The target was a YD repeat-containing protein from Moraxella. Its site combined a strand surface with neighbouring loops, and the binder was a 123-residue nanobody, numbered here sequentially along the chain. All structures and outcomes were computed, and none was tested by experiment.

Target sequence: MGYDNQTGQITSIDANGNLKTVAEMTNATSSNHQHQSNQQTHYTYESNSDRLSNIAIKDDKDNIIKATHYTYDNLGNPVMITTKDHKGDIINQRALTYTPDGQIKSIKDNDKLIATY

Starting nanobody: QVQLQESGGGLVQAGGSLRLSCAASGQAFSEYTMGWFRQAPGKEREFVALIDRDGVIAYYADSVQGRFTISRDNAETTVYLQMNSLKPEDTAVYYCAANGSRFSITADAYDYWGQGTQVTVSS

Predicted starting complex, target first:
Amino acid sequence: MGYDNQTGQITSIDANGNLKTVAEMTNATSSNHQHQSNQQTHYTYESNSDRLSNIAIKDDKDNIIKATHYTYDNLGNPVMITTKDHKGDIINQRALTYTPDGQIKSIKDNDKLIATY
Amino acid sequence: QVQLQESGGGLVQAGGSLRLSCAASGQAFSEYTMGWFRQAPGKEREFVALIDRDGVIAYYADSVQGRFTISRDNAETTVYLQMNSLKPEDTAVYYCAANGSRFSITADAYDYWGQGTQVTVSS
């Protein structure tokens, strides 16, 4: 668990050394300006594989304002990334495909082709 | 509009595992975010875990992250909490709760609650 004095971020690390939380304390100190933006980003990992499973952005009233989930194929490549808003409604789904050797082949957002390789 | 009943609590030794179930009855189970909360004697009720309506997003309190897993089965109208690597500090009454209004870890957001099931972890 660490604190970065230069950015005002408070970080914590799970037992496997992965980033667990980042708390943004944007207490910008200028001569006439003091605001506190209390947003926390929480990272969740699969227990068996240490692969990133979820990212949740939480406000200072403990509402989850945005959440992202990762799904993987049997080779460990991410194949679906789903983002949800504060009500739990889907706002984006990114689908990825791969060549047999594991290189990215295509990306679609909400079923619309974004890139091919 | 949804009624909740927890089961699966009991006495377990530290390092052990326990699985809680929350059976729901009533309308529209699939429209609720489901959560687990716990309350130890003399302490405030605290958030443990939540799972969104379609079971895709799960979120955990820091104290249980990596040890507890929430899941749901909308066809069986049931929510589960798998608790591994249990510690004496996990001793509490565990409550299942349902929230139809917003994506939150605050108990105030949850409108429906079960009666609770006791989990006791001995050292």

The target's strands presented His42, Thr44, Asn54, Ala56, Lys58, Ala67, His69 and Lys84, flanked by loops running from Lys61 to Ile64 and from Asp85 to Ile90. The nanobody's CDR2 lay mostly across the strands, while CDR3 met the loops. Each round applied mutations to the current lead, the best design up to that point.

Round 1 changed Ile57 to Phe in CDR2, and the model suggested that this enhanced recognition of the target. The isoleucine had rested against the target's Ala67 and Lys84, whereas the ring covered Asn54, Ala56 and Ala67. Small alanines leave room for a broad side chain, which probably outweighed the loss of a framework hydrogen bond to the target's Lys20. Phe57 was carried forward.

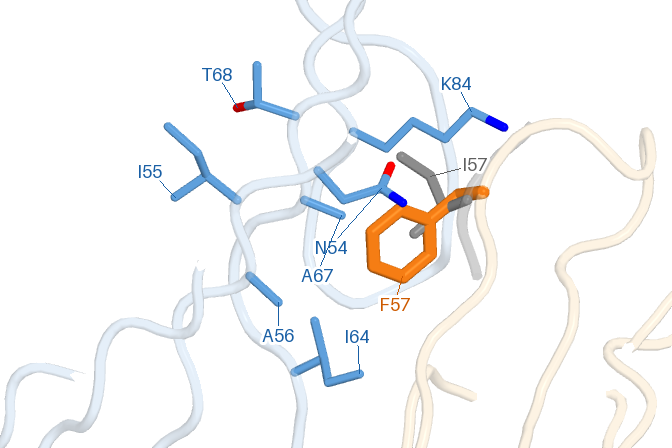
Ile57 to Phe near target Asn54, Ala56 and Ala67, with the old side chain in gray, the new in orange and target residues in blue. The close-ups each come from a single predicted structure, whose polar contacts are dashed; the text follows the consensus of the predictions, so the two can differ.

Round 2 combined Asp52 to Gly, Ser101 to Arg, Arg102 to Met and Phe103 to Leu: a probable severe impairment. In the lead, Asp52 had formed a salt bridge with the target's Lys84, Arg102 had hydrogen-bonded to Asn63, and Phe103 had nestled among Ile64, Lys84 and Gly88. The variant could not be placed reliably, and no single mutation could be blamed.

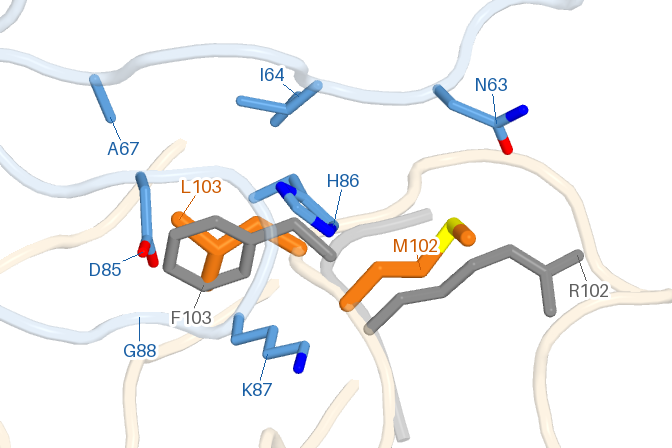
Phe103 to Leu and Arg102 to Met, beside target Asn63, Ile64 and His86.

In round 3, Arg53 to Leu, Ala58 to Thr, Arg102 to Ser and Ser104 to Asn gave a poorer predicted binder than the current lead. Leu53 could not replace the arginine's salt bridge to the target's Asp89 or its hydrogen bonds to the Lys87 and Gly88 backbone. Thr58 lost a backbone bond to Asn54, Ser102 lost the bond to Asn63, and Asn104 held Asn63 but released the target's Asp62. The combined polar losses were the likely cost.

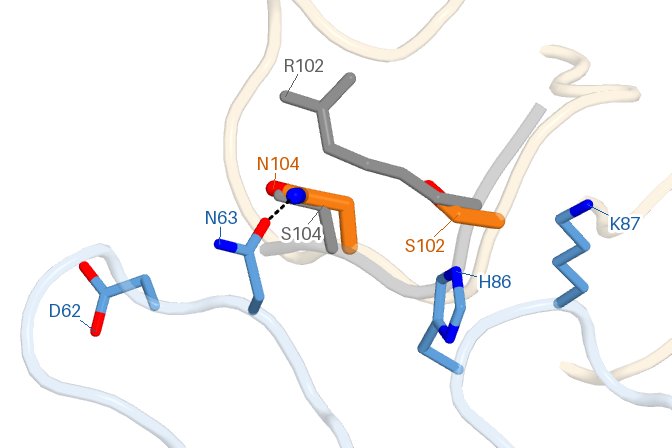
Ser104 to Asn and Arg102 to Ser, with target Asp62, Asn63 and His86.

Round 4 tested Tyr59 to Thr alone, which likely made the nanobody a far looser binder. The tyrosine had hydrogen-bonded to the target's His42 and leaned on His42, Ala56 and Ile64. With threonine, no convincing complex emerged. A short, branched side chain presumably could not span the strands and the adjoining loop as the ring had.

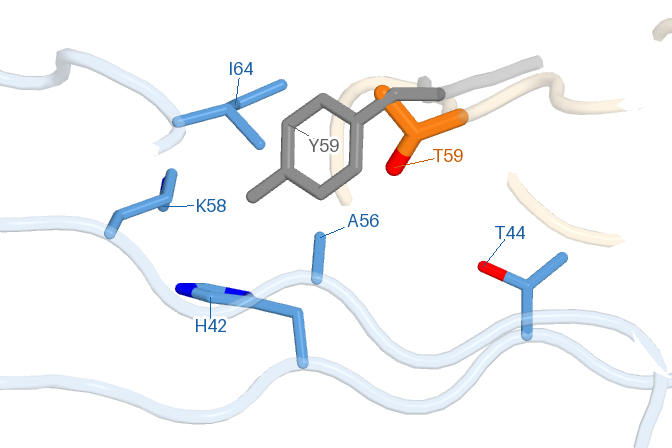
Tyr59 to Thr among target His42, Ala56 and Ile64.

Round 5 brought Asp52 to Gly, Phe57 to Trp, Arg102 to Gln and Ile105 to Arg, and the model suggested that recognition suffered greatly. Its placement of the variant was too uncertain to interpret. The set removed the salt bridge from binder position 52 to the target's Lys84, enlarged the ring over Ala56 and Ala67, and put a positive charge where Ile105 had touched the target's Lys58. Any of these might have contributed.

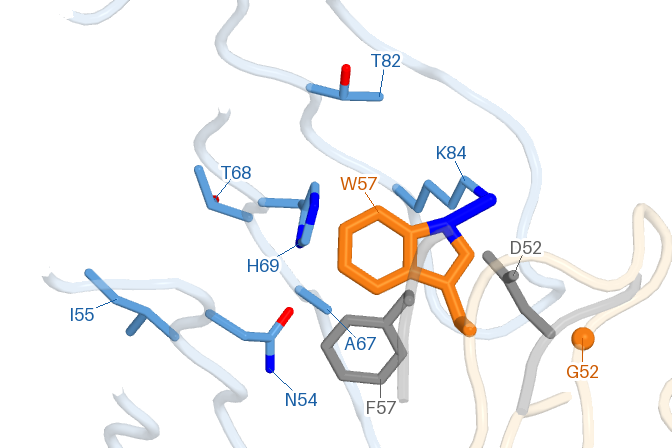
Phe57 to Trp and Asp52 to Gly, near target Asn54, Ala67 and Lys84.

Round 6 paired Asp54 to Ser and Phe57 to Leu with Tyr59 to Phe and Phe103 to Leu, and the probable result was a large impairment. The binder's Asp54 had supplied a salt bridge to the target's Lys84, and Tyr59 a hydrogen bond to His42. Both groups were removed while nearby rings shrank to leucines, and no trustworthy pose remained to separate the effects.

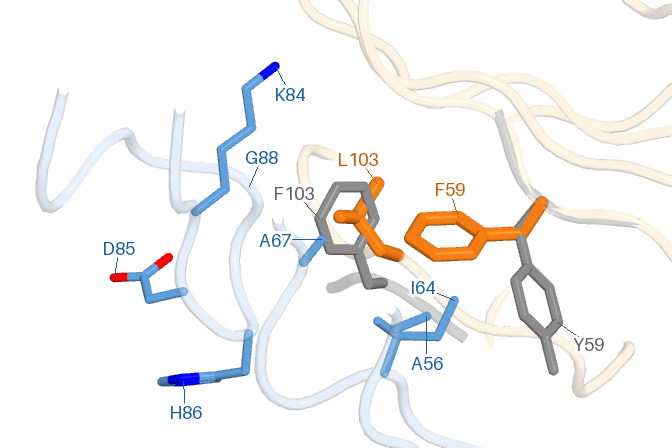
Phe103 to Leu and Tyr59 to Phe, overlaid on the lead's pose, with target Ala56, Ile64 and His86.

In round 7, Phe103 to Tyr in CDR3 made a poorer binder than the current lead, by prediction. The backbone hydrogen bonds to the target's Ile64 and His86 survived, as did side-chain contact with Ile64 and Gly88, but contact with Lys84 disappeared. The added hydroxyl found no partner, suggesting that this space between the loops did not suit a longer, rigid ring with a polar tip.

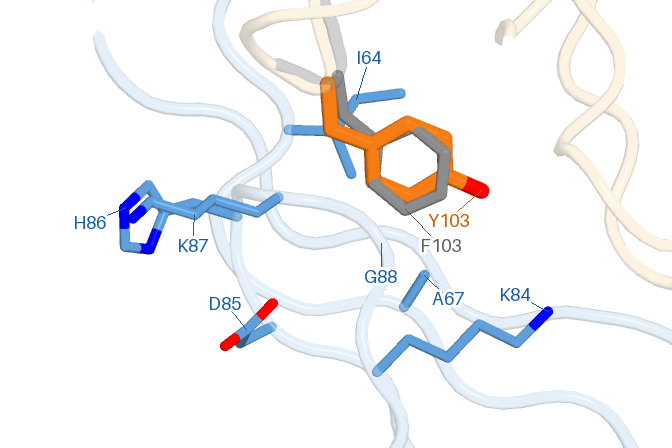
Phe103 to Tyr beside target Ile64, Lys84, His86 and Gly88.

Round 8 introduced Val56 to Asn, Ala58 to Arg, Tyr59 to Thr and Phe103 to Tyr, which likely loosened binding a great deal. In the lead, Val56 had touched the target's His69, and the Ala58 backbone had bonded to Asn54. The variant found no dependable position. Thr59 and Tyr103 had each been unfavorable alone, so little could be learned about the other mutations.

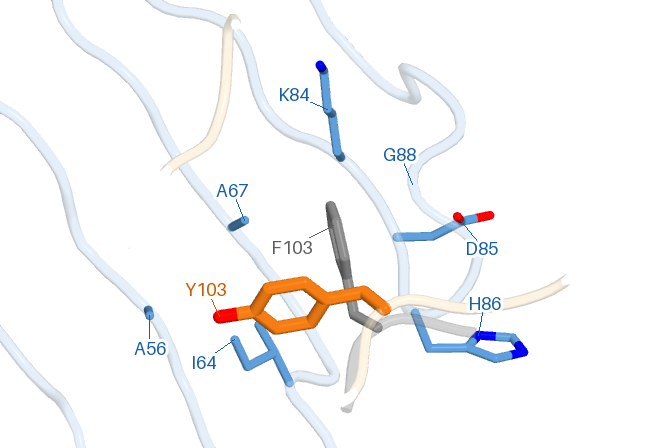
Phe103 to Tyr, superimposed on the lead's pose, with target Ile64, Lys84 and His86.

Round 9 changed Phe103 to Met, and the model suggested improved recognition. Methionine preserved the backbone bonds to the target's Ile64 and His86, stayed against Ile64 and Gly88, and exchanged contact with Lys84 for His86. The binder's Phe57 now reached Ile64 as well. A flexible, nonpolar chain seemed to fit between the loops better than either ring had. Met103 joined the lead.

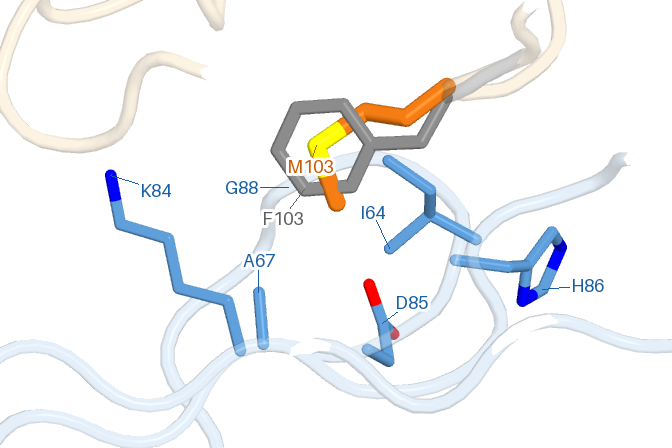
Phe103 to Met among target Ile64, His86 and Gly88.

Round 10 tried Val56 to Trp, Phe57 to Leu, Tyr59 to Glu and Ile105 to Ser: probably a major impairment. The model could not settle on a complex. Phe57 and Tyr59 had together covered the target's Ala56 and Ile64, so losing both rings and bringing a carboxylate to that nonpolar patch was a plausible cause, though not an isolated one.

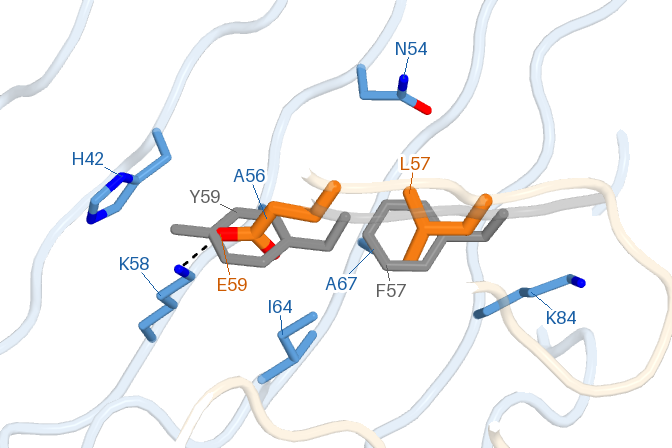
Phe57 to Leu and Tyr59 to Glu, over target His42, Ala56 and Ile64.

In round 11, Asp52 to Phe, Asp54 to Lys, Ser101 to Asn and Ser104 to Gly produced a weaker modelled binder than the current lead. The nanobody adopted a different pose. Phe52 met the target's Arg51, Leu52 and Tyr72, Lys54 reached Asn77, Pro78, Tyr98 and Gly102, and Asn101 bonded to the Ser49 backbone. Removing the acids that had faced Lys84, along with the serine that had held the target's Asp62 and Asn63, may have destabilized the original arrangement.

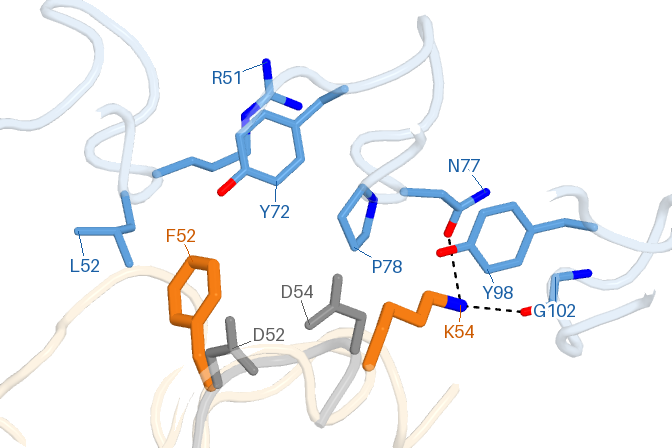
Asp54 to Lys and Asp52 to Phe, with the earlier binder laid onto the variant's pose, near target Arg51, Tyr72, Asn77 and Tyr98.

Round 12 combined Val56 to Gly, Ile105 to Ser, Thr106 to Ser and Asp108 to Glu, likely giving a tighter binder. Where Ile105 had lain against the target's Lys58 and Asp62, serine hydrogen-bonded to Lys58 and added bonding to the Asp62 backbone. The binder's Tyr59 also engaged Lys58. Gly56 gave up most contact with His69, Ser106 stayed marginal, and Glu108 had no lasting partner. A hydroxyl suited those polar surroundings, although its contribution was not isolated. All four mutations were kept.

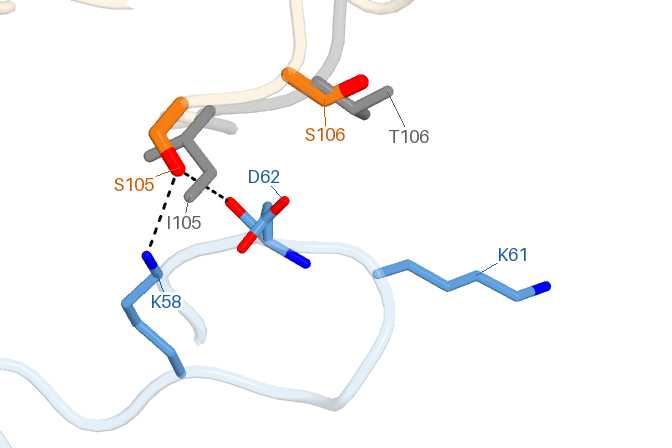
Ile105 to Ser and Thr106 to Ser, alongside target Lys58, Lys61 and Asp62.

Round 13 made Arg53 to Trp, Tyr59 to Phe, Arg102 to Asn and Ser105 to Phe, and the model suggested that these hindered recognition. Trp53 bonded to the target's Gly88 backbone but lost the salt bridge to Asp89, and Asn102 lost its hold on Asn63. Phe59 gave up hydrogen bonds to His42 and Lys58, and Phe105 gave up the one to Lys58. The new phenylalanines made broad contact, and Phe57 shifted toward His69, but this apparently did not repay the polar losses.

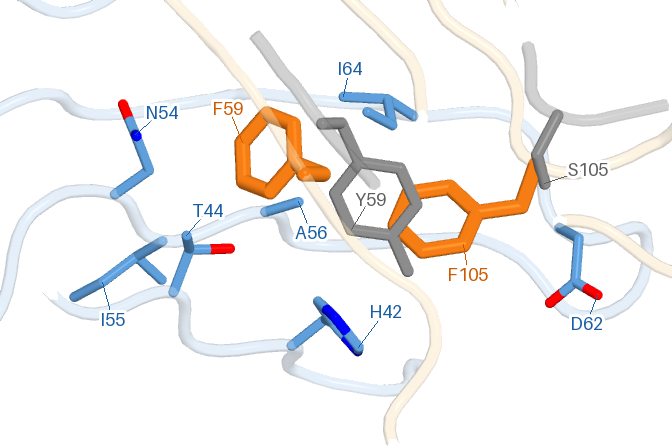
Tyr59 to Phe and Ser105 to Phe, with target His42, Ala56, Asp62 and Ile64.

Round 14 brought Glu31 to Arg, Asp52 to Ser, Tyr59 to Trp and Ala109 to Ser: a probable improvement. Trp59 lacked the tyrosine's hydrogen bonds but spread over the target's His42, Thr44, Asn54, Ala56 and Ile64. Ser52 still touched Lys84 without a salt bridge, and Phe57 now reached that lysine too, while Arg102 lost its hydrogen bond to Asn63. Arg31 made no persistent contact, and Ser109 only grazed Asn63. The larger ring was an attractive but unproven explanation, and the whole set was carried forward.

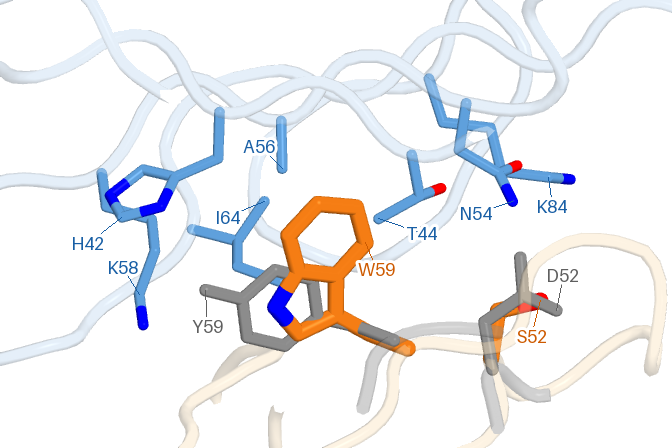
Tyr59 to Trp and Asp52 to Ser, near target His42, Thr44, Ala56 and Lys84.

In round 15, Phe57 to Gln, Met103 to Ser, Ser104 to Arg and Ser106 to Asn made a much poorer predicted binder than the current lead. No credible pose was found. Phe57 and Met103 had both buried the target's Ile64, which smaller or polar replacements would be expected to cover badly. Arginine also displaced a serine that had bonded to the target's Asp62 and Asn63.

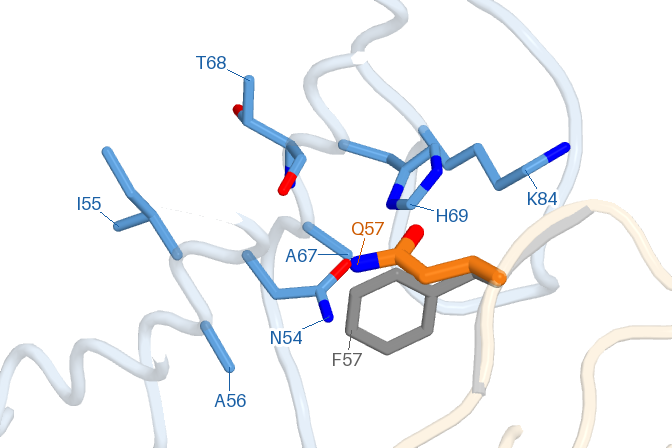
Phe57 to Gln, placed on the lead's pose, beside target Asn54, Ala56, Ala67 and Lys84.

Round 16 tried Ser52 to Gly, Asp54 to Thr, Arg102 to Gly and Met103 to His, which likely left binding far looser. Thr54 removed the remaining salt bridge to the target's Lys84, Gly102 had no side chain to lay against Asn63 and His86, and His103 put a polar ring beside Ile64. With the placement unresolved, their separate costs stayed unknown.

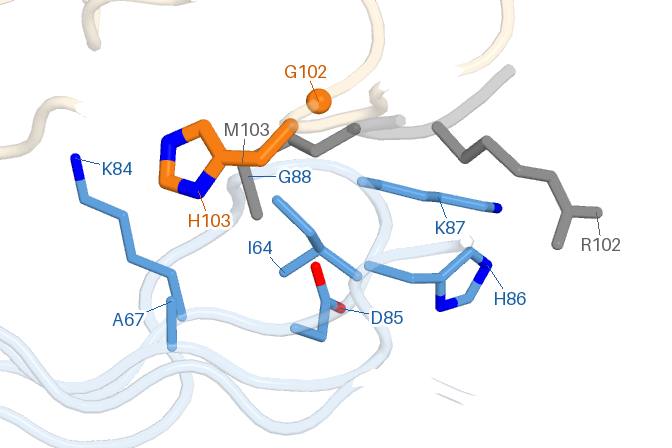
Met103 to His and Arg102 to Gly, near target Ile64, His86 and Gly88.

Round 17 changed Arg102 to Leu, Met103 to Ser, Ser104 to Arg and Ser105 to Arg, and the model suggested badly hindered recognition. Again it offered no reliable complex. The lead's serines had fitted closely against the target's Asp62, Asn63 and Lys58. Arginines there might have crowded the loop or repelled the lysine, while Ser103 withdrew nonpolar cover from Ile64.

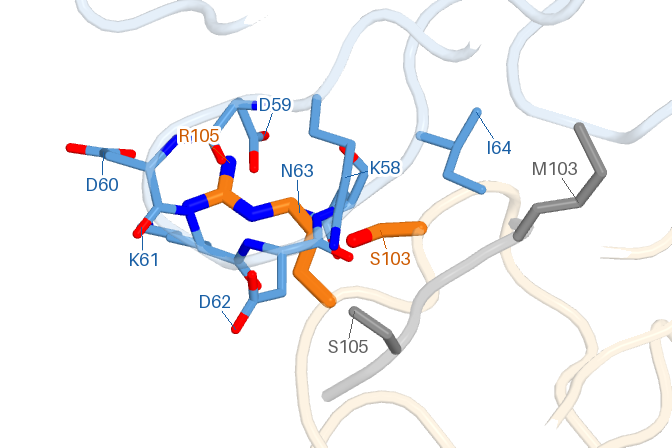
Met103 to Ser and Ser105 to Arg, overlaid on the lead's pose, with target Lys58, Asp62 and Ile64.

The best design overall came from round 14. It had a confidently modelled interface and was predicted to bind far better than the start. It carried Arg31, Ser52, Gly56, Phe57, Trp59, Met103, Ser105, Ser106, Glu108 and Ser109.

Final nanobody: QVQLQESGGGLVQAGGSLRLSCAASGQAFSRYTMGWFRQAPGKEREFVALISRDGGFAWYADSVQGRFTISRDNAETTVYLQMNSLKPEDTAVYYCAANGSRMSSSAESYDYWGQGTQVTVSS

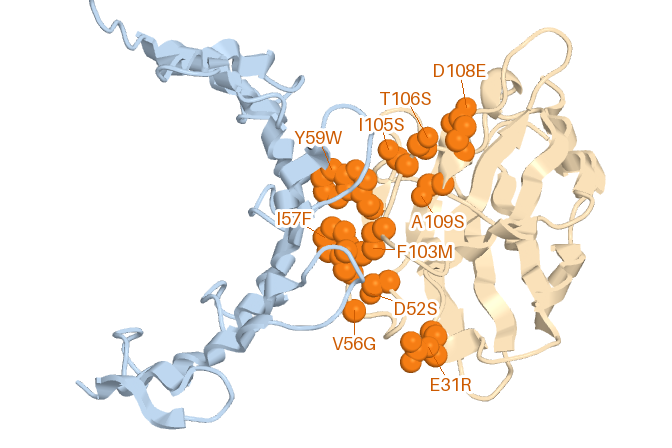
The whole final complex, with the target pale blue, the binder pale orange and side chains that differ from the start as orange spheres.

The predictions favored a nonpolar core around the target's Ile64, Ala56 and Ala67, built from Phe at binder position 57, a large aromatic such as Trp or Tyr at 59, and flexible Met at 103. Single mutations supported Phe57, Met103 and the need for more than a threonine at 59. Around that core, the preferred binder offered Asp54 to the target's Lys84, Arg53 to Asp89, Arg102 against Asn63 and His86, and small hydroxyl side chains at 104 and 105 for the target's Lys58, Asp62 and Asn63. CDR3 backbone bonds to the target's Asp62, Ile64 and His86 persisted in every lead.

The predictions argued most directly against Thr59 and Tyr103. On the weaker evidence of combined mutations, they also disfavored small or polar residues in the core, glycine at 52, bulky residues at 104 and 105, and loss of the charges at 53 and 54.